# Mutating a minibinder against bacterial elongation factor P

Target, bacterial elongation factor P: MYGINELTKGVLIEIDGVPYRITENQHVSMGRGGAQMRTKIKNLLTGAVTERTWRAAEKATPAELERPKMQYLYSEGNDMHFMDTDTYEQVQVSMDILGDQAKYLTEGAIVQLFKFNDKIIGIDMPNSVFLKITYTEPGVKGDSATGSLKDATLETGVNALVPLFIKEGDEVKVDTRTGAYLERKK

Starting minibinder: DQELVLPPPRPGLSVTIRISPDGTRVRLEFRRPRGPITAAERRRFERIALFAAAVIIEAMRRRAQ

A model of the two together, with the target as the first chain:
């Protein structure tokens, strides 16, 4: 159980079976209730951020969040299939739960998922990944209407905008949050 | 043998991975109750199965140390 002084930024708590992360905290004194802790908390199931003020005598339950290391096997429809690297148990997770960043995973990649109460609730995606270009048209300087970027298809099937010098077979670093080209692998 | 069955990518198709106790041999078995698998399906799931086998073999080696 956490006391109010432990409810600091980054701490995980559970309220009514729902996991939250403290995103902001502020000690306050109201004079009539003693010391209080004002927090902003993020619902890890919905992403919603709300405020909650805790009285000095209140306790918060720690959220038990597991981060199993999983191998991405393949996708079928809207479901991604993973295997636990230690137990070999397989799970099927909806892409809706994992979010848009998951589209940059290659088959065979090892990542950590977030697990709460035996349910996968998210993925710990790296900020960037290297992916091979499977298709892009030759770049001719001055050929594009407005810029030095062109469309390319990544090995995951996702589109990215890349510099004109990028060719099929090149490996490029892509920001998993924005889809932006970062660099070519040397 | 360590055995893993991949979830079927479509009804009736299954892939079984068998790994020898010492981790030196990997055997893949493809089954479809009602007909043959396509070459493309075989290539895709062979690759997936070998990626999974590599993880399992590495884990087996860690436990043997």
């Amino acid at each position: 159980m956490y006391g109010i002084n432990e409810l600091t930024k980054g701490v995980l708590i559970e309220i009514d079976g729902v996991p939250y992360r403290i995103t902001e905290n502020q000690h306050v004194s109201m004079g009539r209730g003693g010391a209080q802790m004002r927090t902003k908390i993020k619902n890890l199931l919905t992403g919603a951020v709300t405020e909650r003020t805790w009285r000095a005598a209140e306790k918060a339950t720690p959220a038990e969040l597991e981060r199993p290391k999983m191998q991405y096997l393949y996708s079928e429809g809207n479901d991604m299939h993973f295997m636990d690297t230690d137990t070999y148990e397989q799970v099927q997770v909806s892409m809706d739960i994992l979010g848009d960043q998951a589209k940059y995973l290659t088959e065979g990649a090892i990542v950590q998922l977030f697990k709460f109460n035996d349910k996968i609730i998210g993925i710990d995606m790296p900020n960037s990944v290297f992916l091979k270009i499977t298709y892009t048209e030759p770049g001719v300087k001055g050929d594009s209407a407005t810029g030095s970027l062109k469309d390319a298809t990544l090995e995951t099937g996702v589109n990215a905008l890349v510099p004109l010098f990028i060719k099929e077979g090149d490996e490029v670093k892509v920001d998993t949050r924005t889809g932006a080209y970062l660099e070519r692998k040397k | 043998d360590q055995e893993l069955v991949l979830p079927p990518p479509r009804p009736g198709l299954s892939v079984t991975i068998r790994i020898s106790p010492d981790g030196t041999r990997v055997r893949l078995e493809f089954r479809r109750p009602r007909g043959p698998i396509t070459a493309a399906e075989r290539r895709r799931f062979e690759r997936i199965a070998l990626f999974a086998a590599a993880v399992i073999i590495e884990a087996m080696r860690r436990r043997a140390q």

All structures and binding effects described here were computed, not measured.

## Step 1

Four mutations in the binder's helix, phenylalanine 45 to leucine, arginine 47 to histidine, alanine 52 to leucine and valine 55 to isoleucine, gave a far poorer predicted binder. In the parent sequence, Phe45 lay against target Tyr74, Arg47 formed a salt bridge with target Glu107, and Ala52 and Val55 touched target Met83. The variant could not be placed reliably on the target, leaving the cause unclear, and it was dropped.

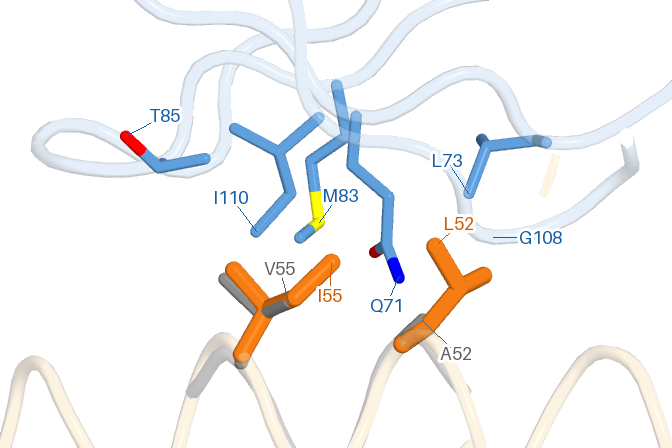
Valine 55 to isoleucine and alanine 52 to leucine, overlaid on the parent's pose, with old side chains gray, new ones orange and target residues, including Gln71, Met83 and Thr85, blue. In every panel, a dashed line is a polar contact in that particular model; the discussion ignores those that don't recur across predictions.

## Step 2

Mutating isoleucine 48 to phenylalanine made a much poorer predicted binder. This helix residue had nestled against target Leu73, Tyr74 and Glu107, whereas the variant had no dependable bound arrangement. A rigid aromatic ring probably did not fit the space. Ile48 stayed.

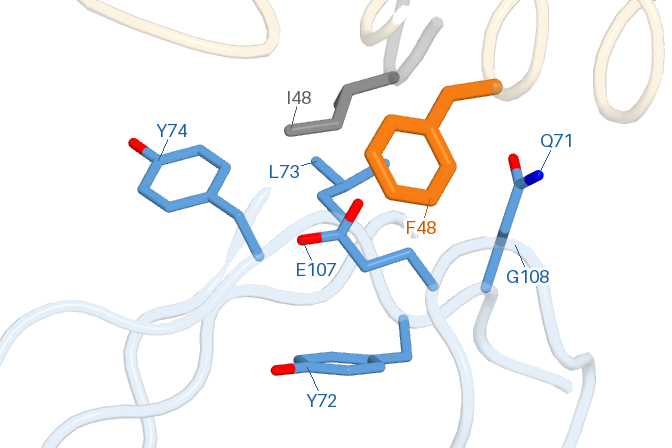
Isoleucine 48 to phenylalanine, with target Leu73, Tyr74 and Glu107.

## Step 3

Leucine 4 to valine, in the binder's first strand, left predicted binding about the same. Leucine had touched target Met83 and Gln90, while the shorter valine met target Tyr88 instead. One patch of contact seemed to substitute for another, and the parent sequence was kept.

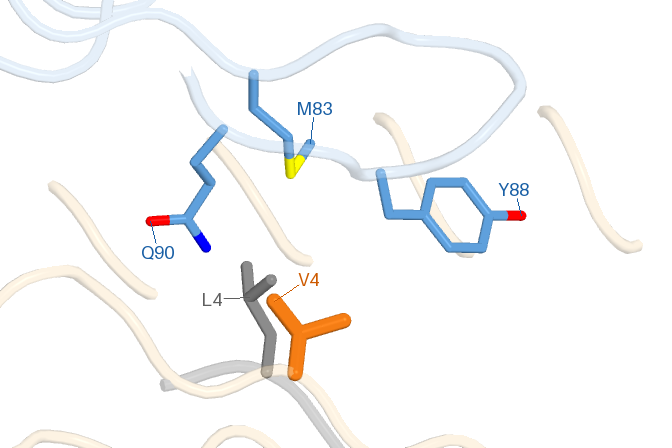
Leucine 4 to valine, with target Met83, Tyr88 and Gln90.

## Step 4

Changing phenylalanine 51 to leucine produced a better predicted binder. This helix position kept its backbone hydrogen bond to target Gln71 and its contact with target Gly108, but no longer touched target Glu107. The contacts alone did not explain the gain, though a smaller, more flexible side chain may have sat more comfortably over the glycine. This variant became the parent sequence.

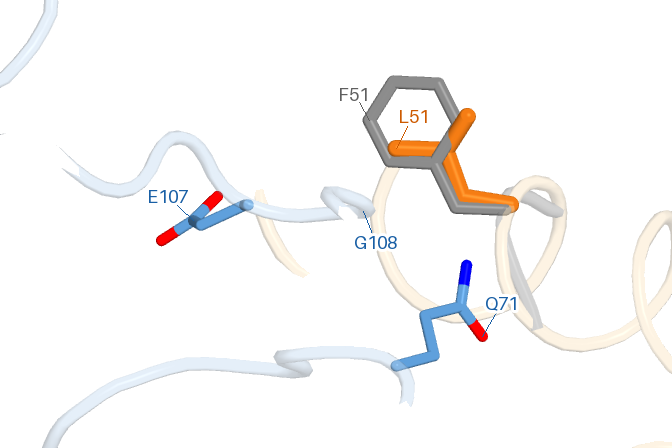
Phenylalanine 51 to leucine, with target Gln71, Glu107 and Gly108.

## Step 5

With glutamine 2 to glutamate, the design was neither a better nor a poorer predicted binder. Glutamine, near the start of the first strand, had rested on target Tyr88, which glutamate only grazed. That contact apparently mattered little, and the mutation was not retained.

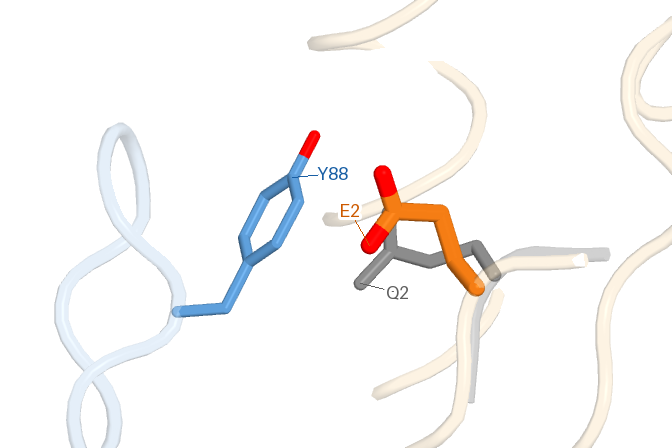
Glutamine 2 to glutamate, with target Tyr88.

## Step 6

Proline 11 to leucine, in a binder loop, yielded a better predicted binder. Proline had made no lasting contact, and leucine merely brushed target Glu76, but the neighbors shifted. Binder Arg10 gained a backbone hydrogen bond and packing with target Glu76. Binder Pro8 settled against target Tyr74, while binder Pro7 lost its packing with target Tyr74, His81 and Gln90.

Proline restricts the backbone, so removing it plausibly let this segment lie differently along the target. Leu11 was carried forward.

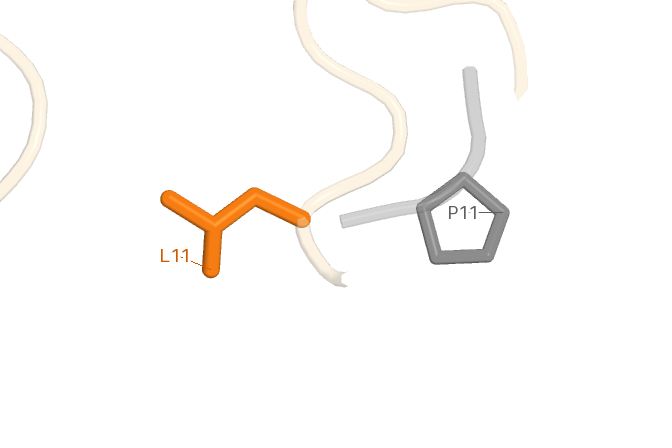
Proline 11 to leucine, with the old binder overlaid on the new pose and no target residue near enough to draw.

## Step 7

Combining valine 5 to glutamate, arginine 44 to isoleucine, alanine 52 to valine and valine 55 to isoleucine resulted in a far poorer predicted binder. In the parent, the backbone of strand residue Val5 hydrogen-bonded to target Gln90, helix residue Arg44 paired with target Glu107, and Ala52 and Val55 met target Met83. No trustworthy complex emerged for the variant. Lost charge pairing or crowding could each have contributed, and all four mutations were discarded.

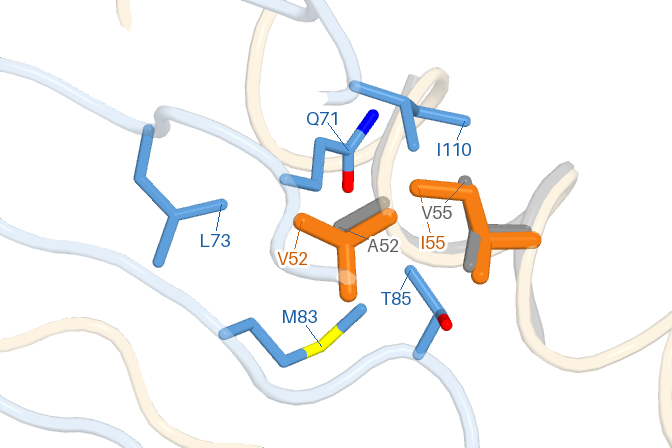
Valine 55 to isoleucine and alanine 52 to valine, overlaid on the parent's pose near target Leu73, Met83 and Thr85.

## Step 8

Arginine 34 to asparagine made no real difference to predicted binding. Neither residue at this loop position engaged the target consistently, so there was little to gain or lose. The parent sequence stood.

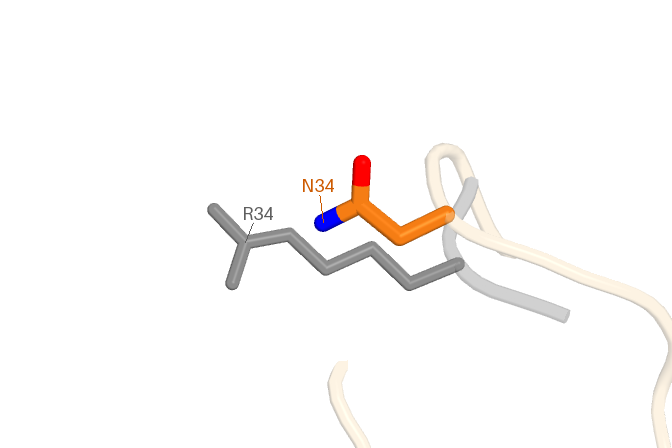
Arginine 34 to asparagine, with no target residue close enough to show.

## Step 9

Replacing arginine 44 with glutamate left a much poorer predicted binder. Arginine's salt bridge with target Glu107 gave way to two negative charges close together. Binder Arg47, whose own bridge to that glutamate had lapsed in the parent, formed it again, but this did not compensate. Lost attraction and added repulsion were the likely causes, and Arg44 was retained.

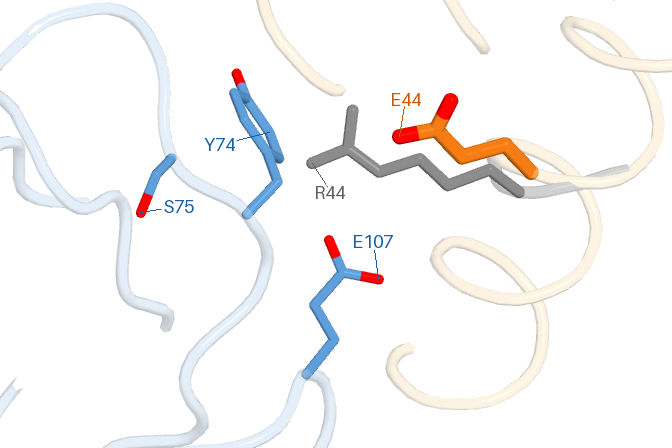
Arginine 44 to glutamate, with target Tyr74, Ser75 and Glu107.

## Step 10

Proline 8 to phenylalanine, leucine 11 to glutamine, arginine 34 to aspartate and leucine 51 to phenylalanine together made a poorer predicted binder. On the binder, Phe8 still met target Tyr74, Gln11 hydrogen-bonded to target Glu76, Asp34 stayed out of contact, and Phe51 added contact with target Glu107.

Binder Arg10 traded its backbone hydrogen bond to target Glu76 for salt bridges with that residue and target Asp79. Binder Leu4 moved from target Met83 to Tyr88, which binder Gln2 released. Undoing the mutation from step 4 may have contributed to the decline, but it was not isolated here. New polar contacts did not ensure a gain, and the set was dropped.

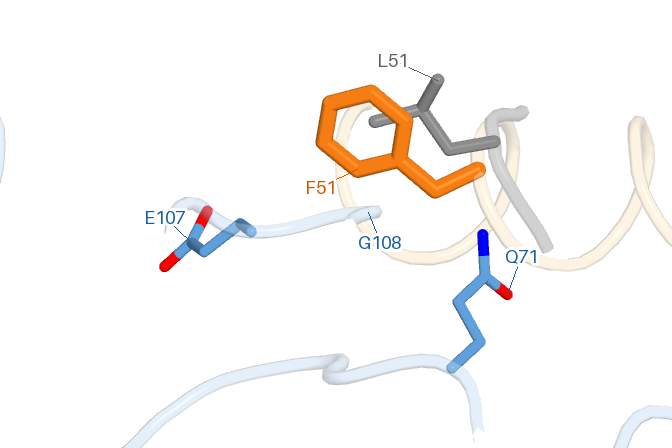
Leucine 51 to phenylalanine, with target Gln71, Glu107 and Gly108.

## Step 11

A variant carrying proline 9 to phenylalanine, arginine 44 to histidine, phenylalanine 45 to tyrosine and alanine 52 to histidine was a far poorer predicted binder. Loop residue Pro9 had only skimmed target Tyr74 and Glu76, while Arg44, Phe45 and Ala52 had engaged target Glu107, Tyr74 and Met83, respectively. The variant's placement was too uncertain to interpret. Histidine, usually neutral, would be a weak substitute in a salt bridge and bulky in place of alanine. The parent sequence remained.

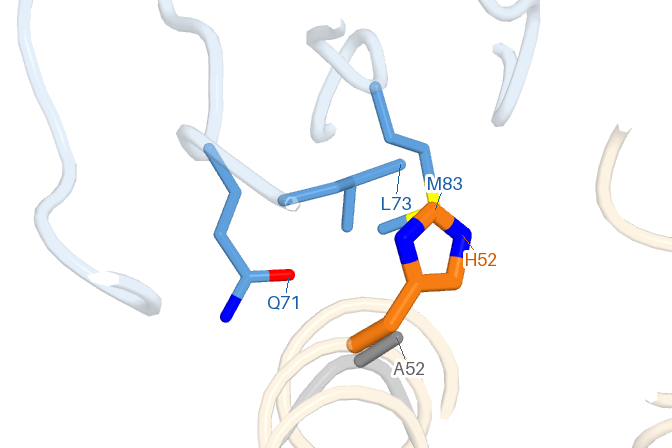
Alanine 52 to histidine, overlaid on the parent's pose beside target Gln71, Leu73 and Met83.

## Step 12

Leucine 6 to arginine, isoleucine 48 to leucine, alanine 52 to leucine and arginine 63 to phenylalanine added up to a much poorer predicted binder. Strand residue Leu6 had lightly touched target Leu73 and Gln90, and Ile48 and Ala52 had covered target Leu73, Tyr74 and Met83. Late in the helix, Arg63 had hydrogen-bonded to target Tyr88 and the backbone of target Asp86, which a phenylalanine side chain cannot do. With no credible bound structure, the loss could not be traced to one mutation, and none was kept.

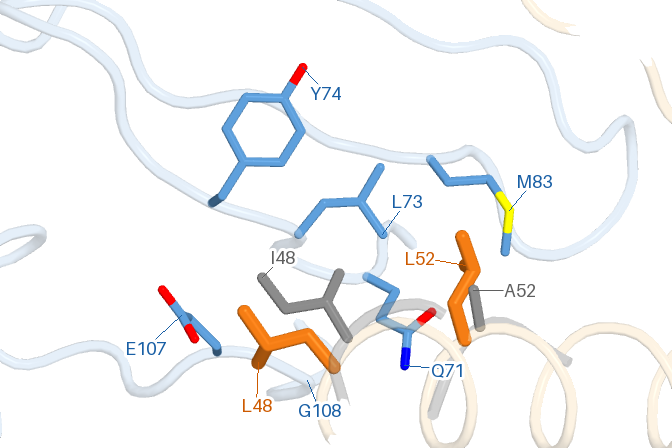
Isoleucine 48 to leucine and alanine 52 to leucine, overlaid on the parent's pose near target Leu73, Tyr74 and Met83.

## Step 13

After valine 55 to threonine, the design was a comparable predicted binder. Threonine resembles valine in shape, and it preserved contact with target Met83 and Thr85 while replacing the packing against target Gln71 with a hydrogen bond. That bond may only have offset the cost of partly burying a hydroxyl. The parent sequence was unchanged.

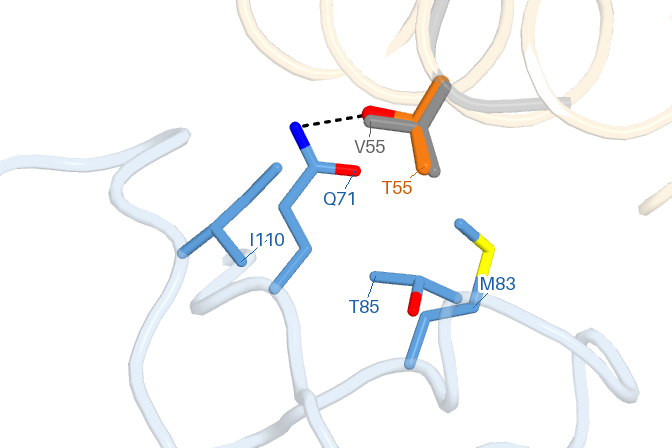
Valine 55 to threonine, with target Gln71, Met83 and Thr85.

## Step 14

Glutamine 2 to glutamate, leucine 4 to valine, proline 8 to valine and valine 55 to threonine jointly gave a better predicted binder. On the binder, Glu2 stayed against target Tyr88, Val4 shifted there from target Met83, and Val8 preserved the contact with target Tyr74. Thr55 kept valine's contacts and added a hydrogen bond to target Gln71, while Arg47 regained its salt bridge with target Glu107.

Three of these mutations had been neutral singly, and Val8 had not been tried alone. Valine suits a strand well, but the gain could equally have come from the combination. All four entered the parent sequence.

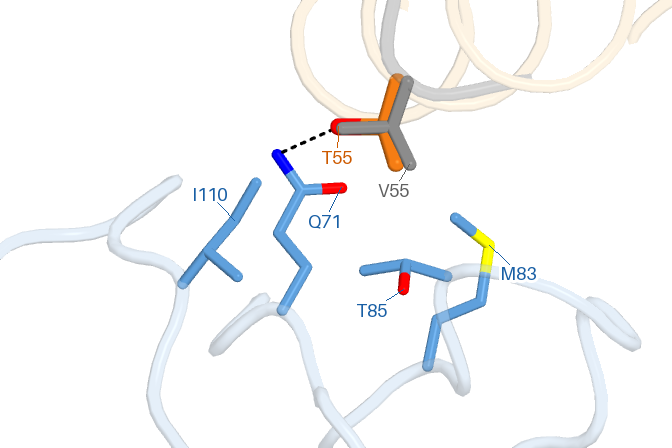
Valine 55 to threonine, with target Gln71, Met83, Thr85 and Ile110.

## Step 15

Isoleucine 56 to phenylalanine made the design a far poorer predicted binder. This helix residue had spanned target Met83 and Tyr88, but phenylalanine touched only the tyrosine, and binder Glu2 and Val4 both lost contact with it. The larger ring probably disturbed the way the helix and strand fitted around that residue. Ile56 stayed.

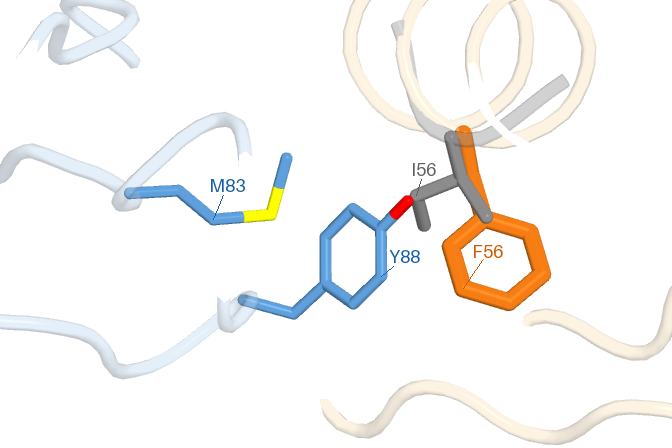
Isoleucine 56 to phenylalanine, with target Met83 and Tyr88.

## Step 16

Glutamate 2 to leucine gave an essentially equivalent predicted binder. Leucine made only glancing contact with target Tyr88, where glutamate had rested more fully. As in step 5, the position seemed tolerant, and Glu2 was kept.

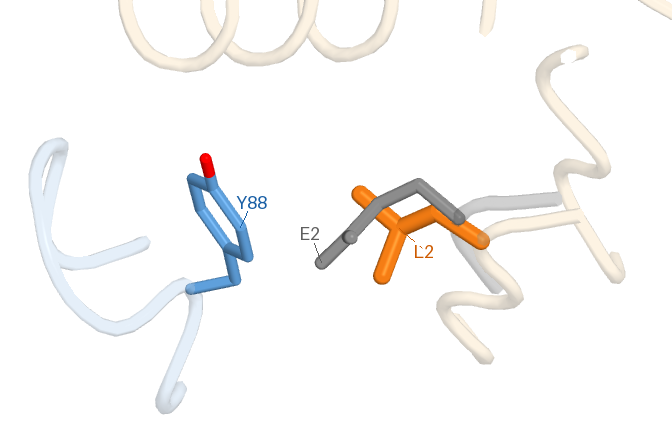
Glutamate 2 to leucine, with target Tyr88.

## Step 17

Arginine 10 to lysine, leucine 51 to serine, alanine 52 to isoleucine and threonine 55 to arginine produced a much poorer predicted binder. On the binder, Lys10 lacked the backbone hydrogen bond to target Glu76. Ser51 hydrogen-bonded to target Gln71 but gave up contact with target Glu107 and Gly108. Ile52 reached target Leu73 as well as Met83, and Arg55 left target Gln71, Met83 and Thr85 for Ile110.

Binder Glu2 and Val4 also lost target Tyr88, and binder Ile56 lost target Met83. Extra bulk at 52 and 55 may have unseated the helix, although no single mutation could be blamed. The variant was set aside.

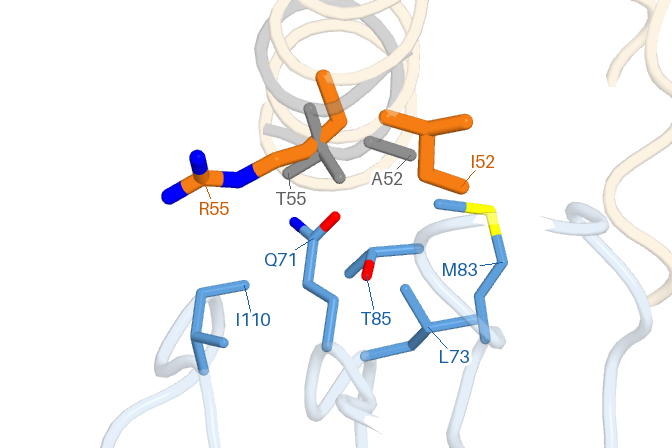
Threonine 55 to arginine and alanine 52 to isoleucine, with target Leu73, Met83 and Ile110.

## Step 18

Arginine 10 to lysine on its own left predicted binding about level. This loop residue still lay against target Glu76, though without the backbone hydrogen bond. That bond therefore seemed dispensable, pointing to the helix mutations as the likelier trouble in step 17. Arg10 was retained.

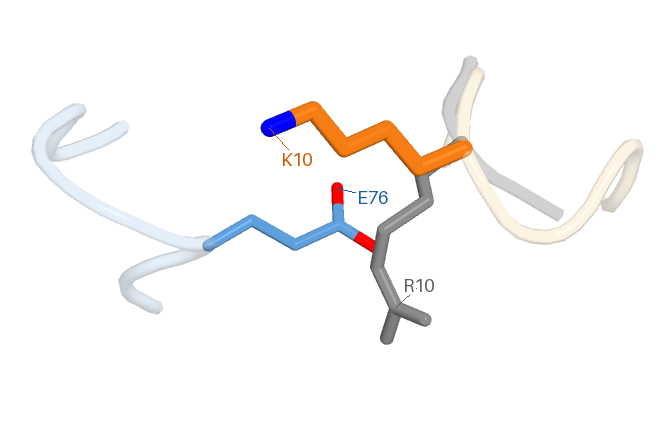
Arginine 10 to lysine, with target Glu76.

## The final design and what the target favors

The best design came from step 14 and was a far better predicted binder than the start, with a confidently modelled interface. It carried Glu2, Val4, Val8, Leu11, Leu51 and Thr55.

Final sequence: DEEVVLPVPRLGLSVTIRISPDGTRVRLEFRRPRGPITAAERRRFERIALLAAATIIEAMRRRAQ

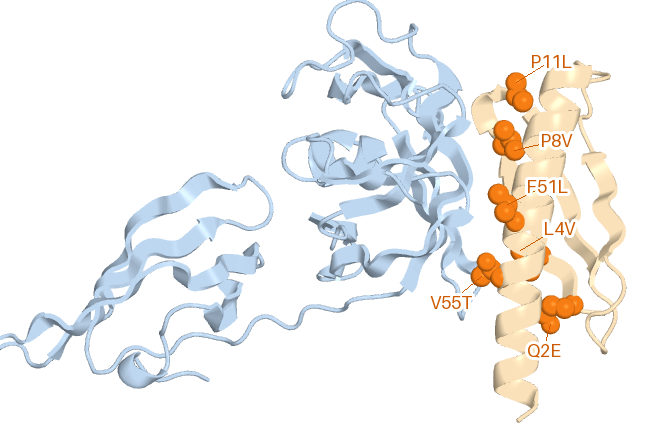
The whole final complex, with the target pale blue, the binder pale orange and side chains that differ from the start as orange spheres.

The predictions favored a closely fitting helix over the target's strand residues Leu73, Tyr74, Met83 and Tyr88. On the binder, that meant isoleucine rather than an aromatic ring at 48 and 56, leucine over phenylalanine at 51, and compact valine or threonine at 55. Every enlargement of Ala52 fared much worse, though always alongside other mutations, so alanine was the cautious choice.

Polar contacts flanked this core. Binder Arg44 and Arg47 paired with target Glu107, and binder Arg62 and Arg63 engaged target Asp86, with the clearest evidence for a positive charge at 44. Binder Phe45 and Ala59 lay against target Tyr74 and Tyr88, but neither was tested alone.

The binder's first strand held target Gln90 and Tyr74 through backbone hydrogen bonds from Val5 and Pro7, and the loop beyond it did better with leucine than proline at 11. Binder positions 2, 4, 10 and 34 tolerated the single mutations tried. Above all, the predictions argued against added bulk at the center of the helix face and against a negative charge beside target Glu107.